Biochemist: The target is 10567_t:CDS:1, from Ambispora.
Target sequence: MATNSGATELPQSTPVLIGQLLQRRKFIVNESNKVTQFGKETISSTSTVFLRDCNDCEYIIDGTCTKVMIENCNNLVLKANKKIVTSIIEVWKSQNVTLKINSQVQTLQLDDCHKVNVEYDSVKHFHSIVWTGTKELELTLLEDGEVKHKITKTQEQESSNNSQPTQSIIRLINGELVEERLIRAEKGYPITERELREWKQKNNVA
Starting binder sequence: MRFDYGKYRIFRSEVIRHKNLVIVIHEAEDPEGRRFYLVVIYYRIGDNKYIALIVTEFHKLDKVYLYIKDFIQ

This is the structural model for those sequences.
């Protein structure tokens, strides 16, 4: 990781952009027993949909947004039906979450969740799930309403208070859903053992 | 370096330069004391001219590195 004082080269509008990001959050906090739809009149490509502390709720994303974030929710259904600009959904500290994904979400990030059910309407909309500290993950990739791929995974429990939880990535590799452990490569960026071996082979393994 | 955006605090910032991309990562704290990370991905279009391609946030720093890996590799 490289750290620089880059203030002299940064665009001067960074504080304005941060303020705009915070103003454009569509923040739902502490809702219960509700069904809510976000359409193009409510959210836009610059909006973050942020759900926190919601229980027994359903949220339908029917407009473009930047990102969806779900924190500390229980018994939640999210339907993602339109473009998400970052192509990311983050879920953490949540339980009994169902994600029905009907648009391109290349990365689903899960942390400290219990029982997450993920359904993609098409294989092409899926690329990866990265998960840490999550118990019980079910992923179903559909095509034309029929199950094409399915995997169920449980993260290995921590055996000591000082252990870091294992971070894993699930991807479709050679037609099969495969879970791989993420490790830190040069400069701290995450990589799998398979990716490291492939890099070595392409560069005449020493 | 420190930026104060009203009731939000910025503790540090990291700048990553790769080709015409400039990625700025701000470590921040919301009014409830919760850490979050603001990420701006700029594209250089000329001398001192940039456009912001993406302005987004993350709840953990390792998730930021997962995301930006695709832009710099």
């Amino acid at each position: 990781m490289a750290t620089n004082s880059g203030a002299t080269e940064l665009p001067q509008s960074t504080p304005v952009l941060i303020g705009q990001l915070l103003q454009r959050r569509k923040f739902i906090v502490n809702e219960s027993n509700k069904v809510t739809q976000f359409g193009k009149e409510t959210i836009s490509s610059t909006s973050t949909v942020f759900l926190r502390d919601c229980n027994d709720c359903e949220y339908i994303i029917d407009g473009t947004c930047t990102k969806v974030m779900i924190e500390n929710c229980n018994n939640l259904v999210l339907k993602a039906n339109k473009k998400i600009v970052t192509s990311i959904i983050e879920v953490w500290k949540s339980q009994n979450v169902t994600l029905k994904i009907n648009s391109q979400v290349q990365t689903l990030q899960l942390d400290d969740c219990h029982k997450v059910n993920v359904e993609y309407d098409s294989v092409k909309h899926f690329h990866s799930i990265v998960w840490t500290g999550t118990k019980e993950l079910e992923l179903t990739l559909l095509e034309d309403g029929e199950v094409k791929h399915k995997i169920t995974k449980t993260q290995e429990q921590e055996s000591s208070n000082n252990s870091q939880p294992t971070q894993s990535i699930i991807r479709l590799i050679n037609g099969e859903l495969v879970e791989e452990r993420l490790i830190r490569a040069e400069k701290g960026y995450p990589i799998t053992e398979r990716e490291l071996r492939e890099w070595k082979q392409k560069n005449n393994v020493a | 370096m420190r930026f104060d955006y009203g009731k939000y605090r910025i503790f540090r910032s990291e700048v990553i330069r790769h080709k015409n991309l400039v990625i700025v990562i701000h470590e921040a704290e919301d009014p409830e004391g919760r850490r979050f990370y603001l990420v701006v991905i700029y594209y250089r279009i000329g001398d001192n001219k940039y456009i912001a391609l993406i302005v987004t946030e993350f709840h953990k720093l390792d998730k930021v590195y997962l995301y930006i890996k695709d832009f710099i590799q």

Structural biologist: Every structure and effect discussed here comes from computational prediction rather than measurement.

Biochemist: In the first round, is binding preserved in the binder's Glu32Gln + Phe58Glu + His59Leu variant?

Structural biologist: No, predicted binding is greatly reduced. Binder residue 32 loses its salt bridge to target Arg52, and residue 59 its hydrogen bonds to target Glu90 and Asp111. The new Glu58 pairs with target Lys67, but gives up hydrophobic packing and sits near the similarly charged Glu90. The binder shifts, and no single edit can be blamed.

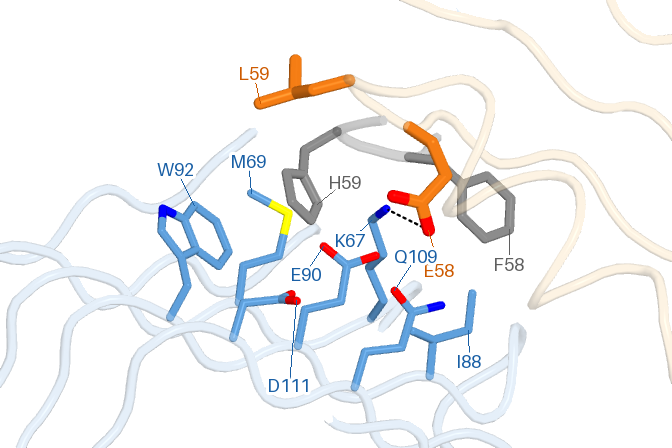
Phe58Glu + His59Leu near target Lys67, Glu90 and Trp92, with old side chains gray, new ones orange and target residues blue. Dashes in these pictures mark polar contacts in a single prediction; the text goes by what most predictions agree on, which may be fewer bonds.

Biochemist: Does Tyr50Phe + Glu57Lys + Tyr67Met reduce affinity?

Structural biologist: Yes, predicted affinity falls sharply. Binder Glu57 forms a salt bridge with target Arg25, so lysine there plausibly turns attraction into repulsion. However, the other edits lose contact with target Pro11 and Thr86, and the binder moves.

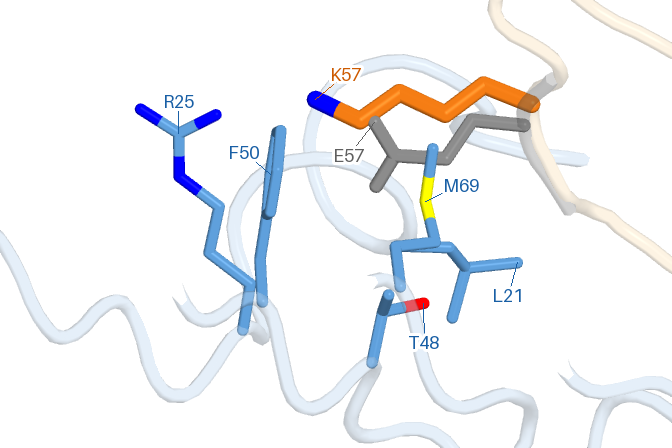
Glu57Lys beside target Arg25, Phe50 and Met69.

Biochemist: Is the effect of Tyr42Phe + Leu66Trp + Ile68Gln positive, negative, or null?

Structural biologist: Null, as modelled. Trp66 on the binder's helix reaches additional hydrophobic residues, target Ile169 and Leu182. Meanwhile, binder residue 68 leaves target Tyr189 and residue 42 loses its hydrogen bond to target Thr14. Gains and losses may cancel.

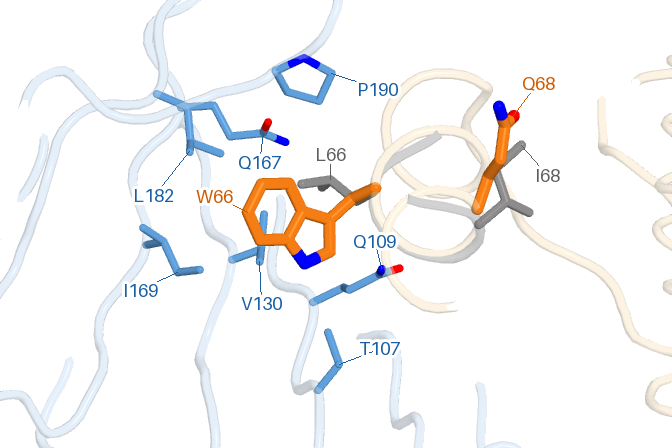
Leu66Trp + Ile68Gln with target Val130, Ile169, Leu182 and Pro190.

Biochemist: Does Arg17Lys + Glu57Arg + His59Asp hold the target more tightly?

Structural biologist: Seemingly not; its predicted grip loosens drastically. The binder cannot be placed reliably, so its new contacts are unknown. The earlier geometry suggests repulsion, with arginine near target Arg25 and aspartate near target Glu90 and Asp111.

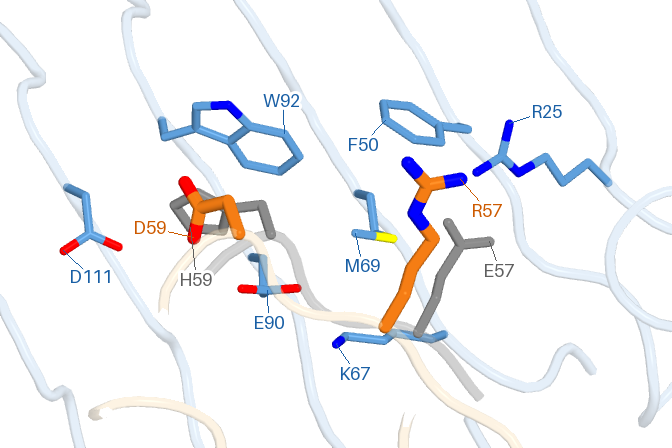
Glu57Arg + His59Asp laid onto the earlier pose, near target Arg25, Glu90 and Asp111.

Biochemist: How would you characterise the outcome of Ile72Arg?

Structural biologist: Unchanged predicted binding. Near the end of the binder's helix, arginine keeps isoleucine's contact with target Tyr189 and adds a hydrogen bond to it, without evident benefit. The starting binder remains the parent sequence.

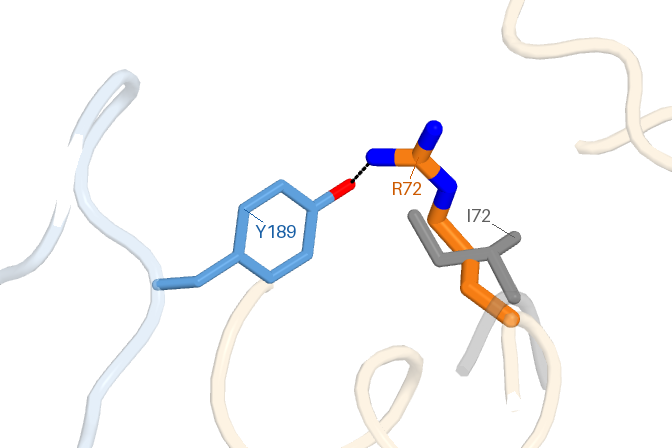
Ile72Arg beside target Tyr189.

Biochemist: Is binding preserved with Leu38Ile?

Structural biologist: Preserved and improved, in the prediction. On the binder's third strand, leucine touches target Ile18, while isoleucine also reaches Leu21. Its different branching may fit this hydrophobic helix face better. Elsewhere, binder Glu57 gains a hydrogen bond to target Thr48, and binder Glu32 loses its salt bridge. This variant becomes the parent sequence.

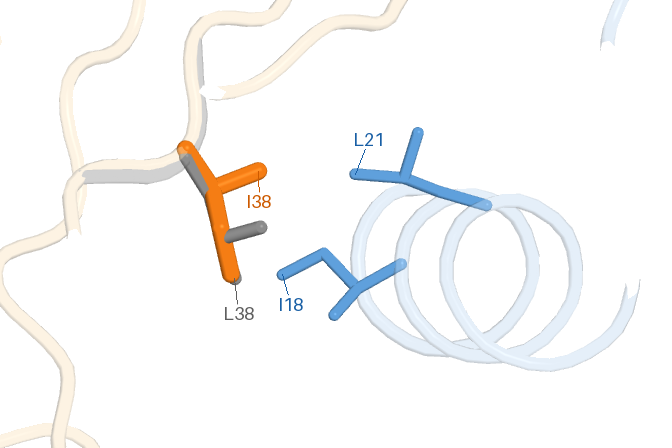
Leu38Ile against target Ile18 and Leu21.

Biochemist: Does Arg34Tyr + His59Met + Tyr67Asn reduce affinity?

Structural biologist: Yes, computed affinity drops steeply. Binder Met59 still rests against target Trp92 but loses histidine's hydrogen bonds to the neighbouring acids. Binder Tyr34 only grazes target Arg52, and binder Asn67 trades contact with target Thr86 for a hydrogen bond to Thr107. Any of these could contribute.

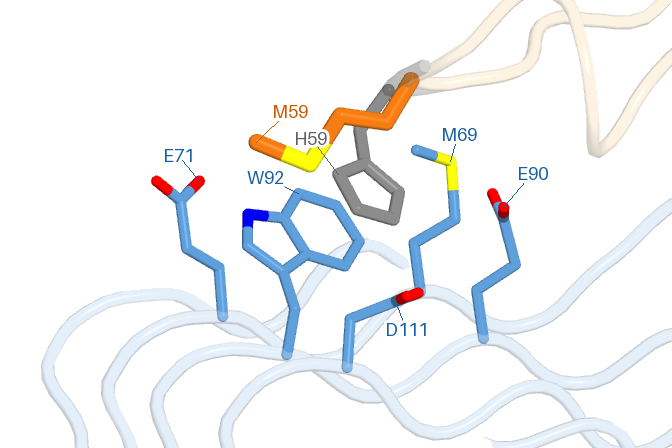
His59Met among target Glu90, Trp92 and Asp111.

Biochemist: Is His59Leu alone positive, negative, or null?

Structural biologist: Strongly negative, by prediction. Leucine in this binder loop finds target Phe50, Met69 and Trp92, but forfeits the hydrogen bonds to Glu90 and Asp111. This isolated edit suggests that hydrophobic packing cannot replace histidine's polar interactions with the acidic patch.

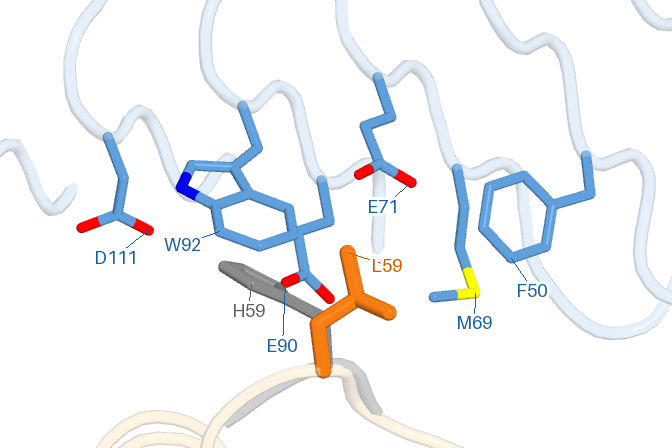
His59Leu with target Phe50, Met69, Glu90, Trp92 and Asp111.

Biochemist: Does the Asp62Asn variant hold on more tightly?

Structural biologist: Seemingly not; its modelled grip stays similar. Asp62 on the binder's helix hydrogen-bonds to target Gln167 and pairs with Arg184. Neutral asparagine keeps neither bond, so both appear dispensable.

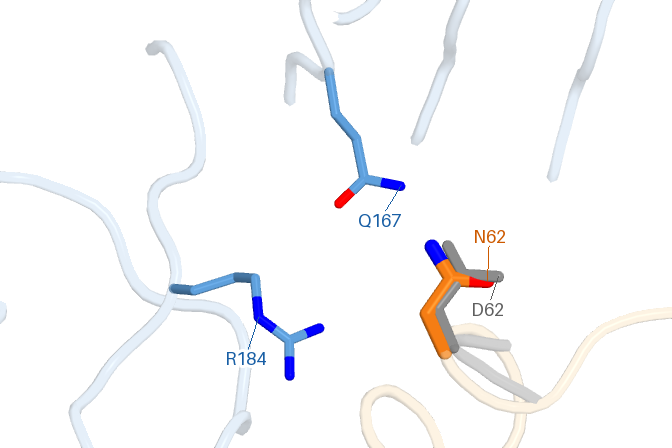
Asp62Asn near target Gln167 and Arg184.

Biochemist: Characterise the outcome of Arg34Leu + Tyr50Phe + Lys63Phe.

Structural biologist: Binding is expected to be unchanged. Binder residue 63 loses its salt bridge to target Asp111, but its new ring lies against Glu90 and Gln109. Binder Leu34 removes a positive charge beside target Arg52, perhaps compensating, while binder Phe50 still meets target Pro11.

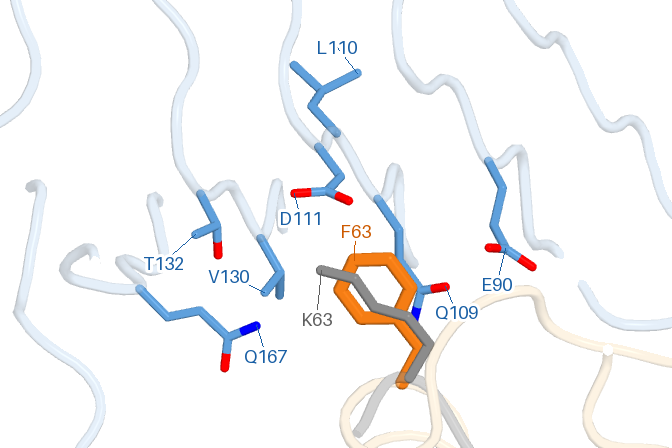
Lys63Phe beside target Glu90, Gln109 and Asp111.

Biochemist: Is binding preserved with Lys63Asn?

Structural biologist: Yes, essentially preserved in the prediction. The amide can both donate and accept hydrogen bonds, and the new residue links to target Glu90, Gln109, Asp111 and Gln167. However, lysine's salt bridge goes, as do the bonds from binder Asp62 to target Gln167 and from binder His59's side chain to target Glu90. The parent sequence keeps lysine.

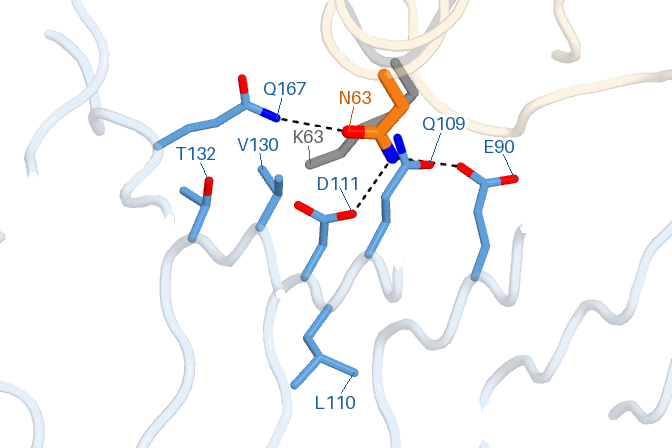
Lys63Asn among target Glu90, Gln109, Asp111 and Gln167.

Biochemist: Does Arg34Glu + Val55Ala + Lys63Tyr reduce affinity?

Structural biologist: No, predicted affinity seems steady. Binder Glu34 pairs with target Arg52, though close to acidic Glu71, and binder Tyr63 replaces the salt bridge to target Asp111 with a hydrogen bond. The smaller Ala55 surrenders most of valine's packing against target Leu17 and Leu21. These changes may offset one another.

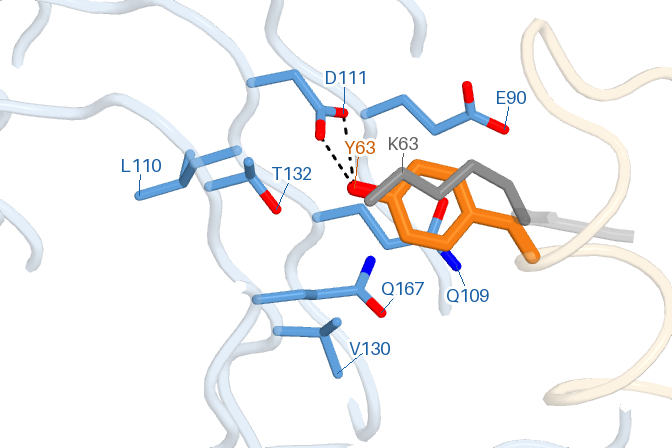
Lys63Tyr near target Gln109, Asp111 and Val130.

Biochemist: Is Tyr5Phe + Tyr42Phe + Asp62Asn positive, negative, or null?

Structural biologist: Null, as computed. Binder Phe5 adds contact with target Leu22, and binder residue 62 again sheds its polar bonds. Binder Phe42 stays against target Pro11 and Leu17 without bonding to Thr14, suggesting that tyrosine's hydroxyl matters little there.

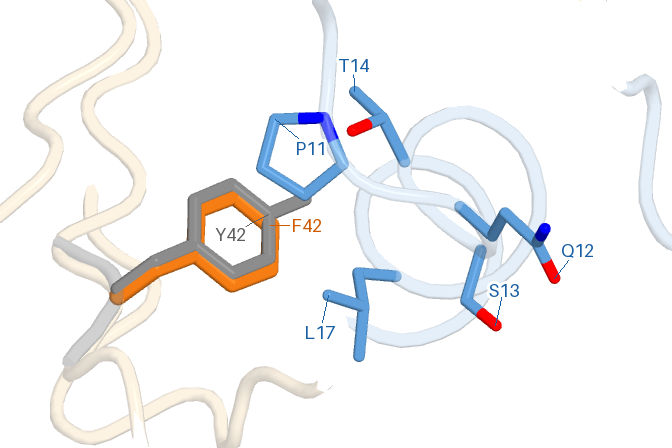
Tyr42Phe with target Pro11, Thr14 and Leu17.

Biochemist: Does Tyr42His + Tyr50Gln + His59Lys tighten the hold?

Structural biologist: Seemingly not; the predicted grip is far looser. Replacing both binder tyrosines removes most of their packing around target Pro11. Binder Lys59 pairs with target Glu71 instead of engaging Glu90, Trp92 and Asp111, and the binder repositions. Positive charge alone seems a poor substitute for histidine, although the edits are not separated.

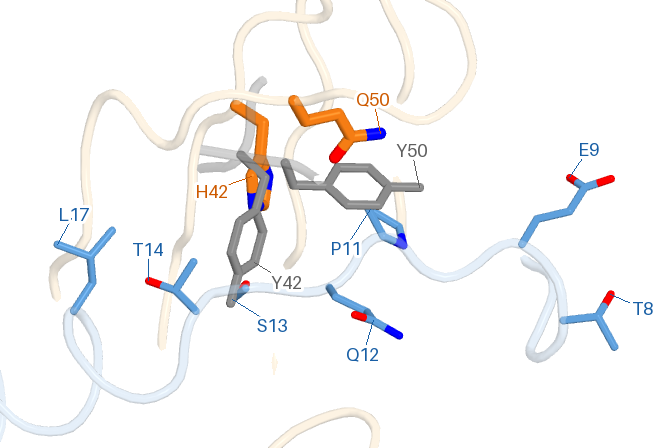
Tyr42His + Tyr50Gln near target Pro11, Ser13 and Leu17.

Biochemist: How would you characterise Tyr5Asp + Tyr50Asn + Asp62Gln?

Structural biologist: Unchanged binding, as modelled. Binder residue 5 leaves target Gly19, and binder Asn50 only brushes target Pro11. Binder Gln62 retains the hydrogen bond to target Gln167 without the salt bridge to Arg184. The lost contacts look peripheral.

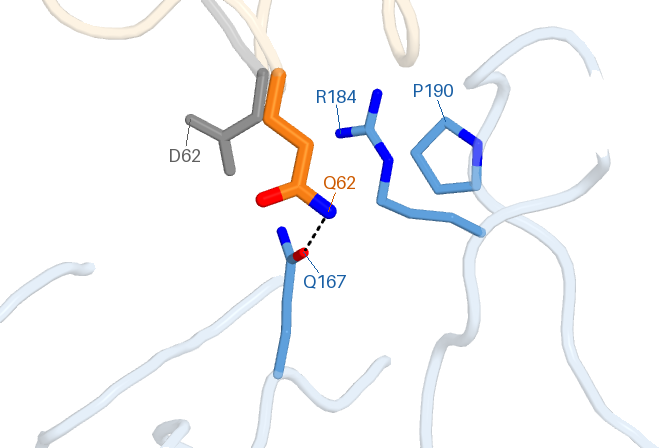
Asp62Gln beside target Gln167 and Arg184.

Biochemist: Is binding preserved with Lys63Asn + Tyr65Lys + Leu66Gln?

Structural biologist: Preserved and improved, the prediction says. Along the binder's helix, Asn63 again exchanges a salt bridge for hydrogen bonds to target Glu90, Gln109, Asp111 and Gln167. Binder Lys65 keeps contact with target Tyr189 and adds a hydrogen bond to the backbone of Lys187. Binder Gln66 lies against target Val130 and Pro190, as leucine does. Asn63 alone is neutral, so the gain presumably requires one or both of its companions. All three enter the parent sequence.

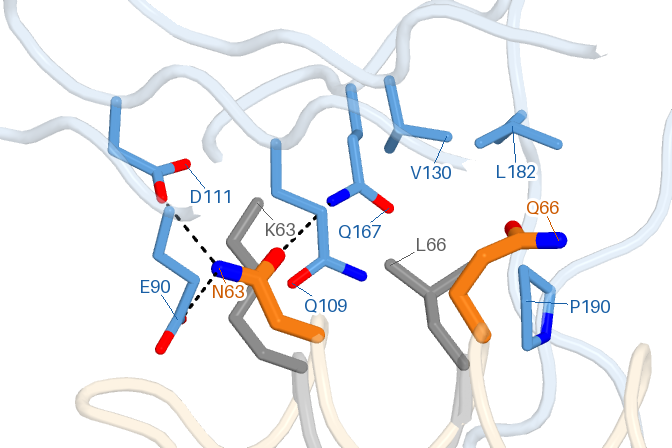
Lys63Asn + Leu66Gln with target Glu90, Gln109, Asp111, Val130 and Pro190.

Biochemist: Does Phe3Tyr reduce affinity?

Structural biologist: No, computed affinity seems steady. Phe3, in a binder loop, touches target Phe27 and Val29, whereas tyrosine finds no lasting partner. That packing apparently contributes little.

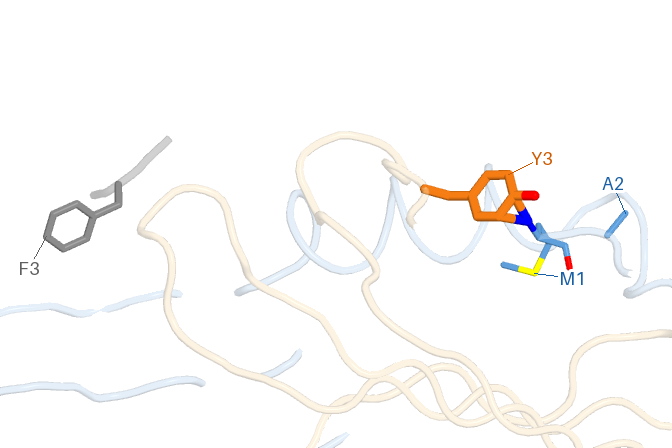
Phe3Tyr with target Met1 and Ala2, the old binder laid onto the new pose.

Biochemist: Is Tyr5Phe + Tyr42His + Asn48Gly positive, negative, or null?

Structural biologist: Null, by prediction. Binder Phe5 gains contact with target Pro15, Ile18 and Gly19, while binder residue 42 switches from target Leu17 to Pro11. Binder position 48 has no stable target contact either way. These edits are not carried forward.

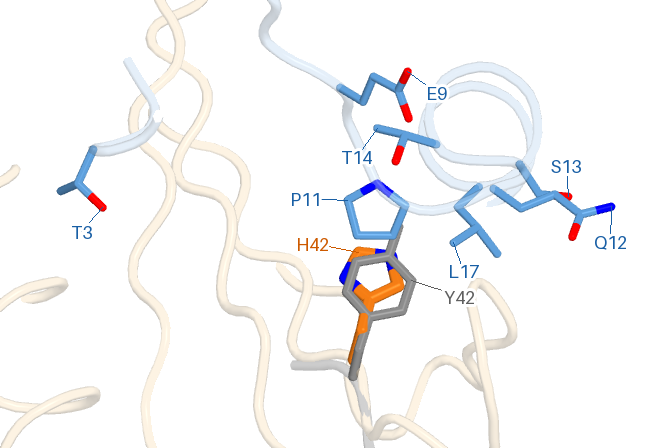
Tyr42His near target Pro11 and Leu17.

Biochemist: Which design is best overall?

Structural biologist: The predictions favor the starting binder with Leu38Ile + Lys63Asn + Tyr65Lys + Leu66Gln, whose interface is modelled confidently.
Final sequence: MRFDYGKYRIFRSEVIRHKNLVIVIHEAEDPEGRRFYIVVIYYRIGDNKYIALIVTEFHKLDNVKQYIKDFIQ

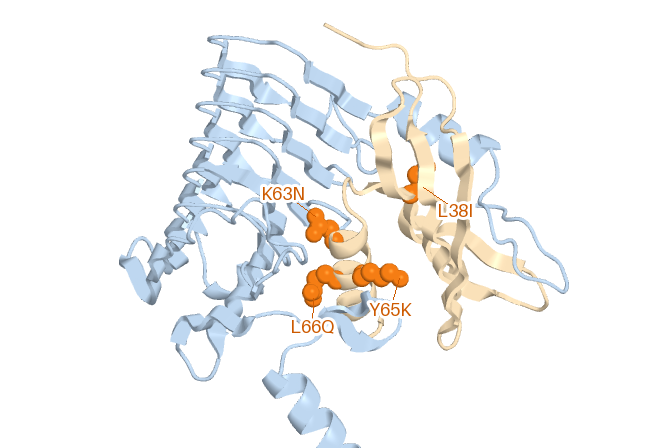
The final complex, with the target pale blue, the binder pale orange and side chains differing from the start as orange spheres.

Biochemist: What does this target want from a binder?

Structural biologist: Most clearly, the predictions favor histidine at binder position 59, packed against target Trp92 and hydrogen-bonding within the Glu90 and Asp111 patch. They also favor keeping binder Glu57 opposite target Arg25, and binder Phe58 and Tyr67 against target Ile88, though that evidence comes only from combined edits.

At binder position 38, they prefer isoleucine to leucine against target Ile18 and Leu21. On the binder's helix, they favor Asn63, Lys65 and Gln66 together, polar side chains that add hydrogen bonds while retaining packing. Binder positions 3, 5, 42, 62 and 72 appear more tolerant, and extra contacts alone do not ensure better predicted binding.

The predictions argue against positive charge at binder position 57 and, above all, against replacing His59: every variant with leucine, methionine, aspartate or lysine there is predicted to bind far more weakly.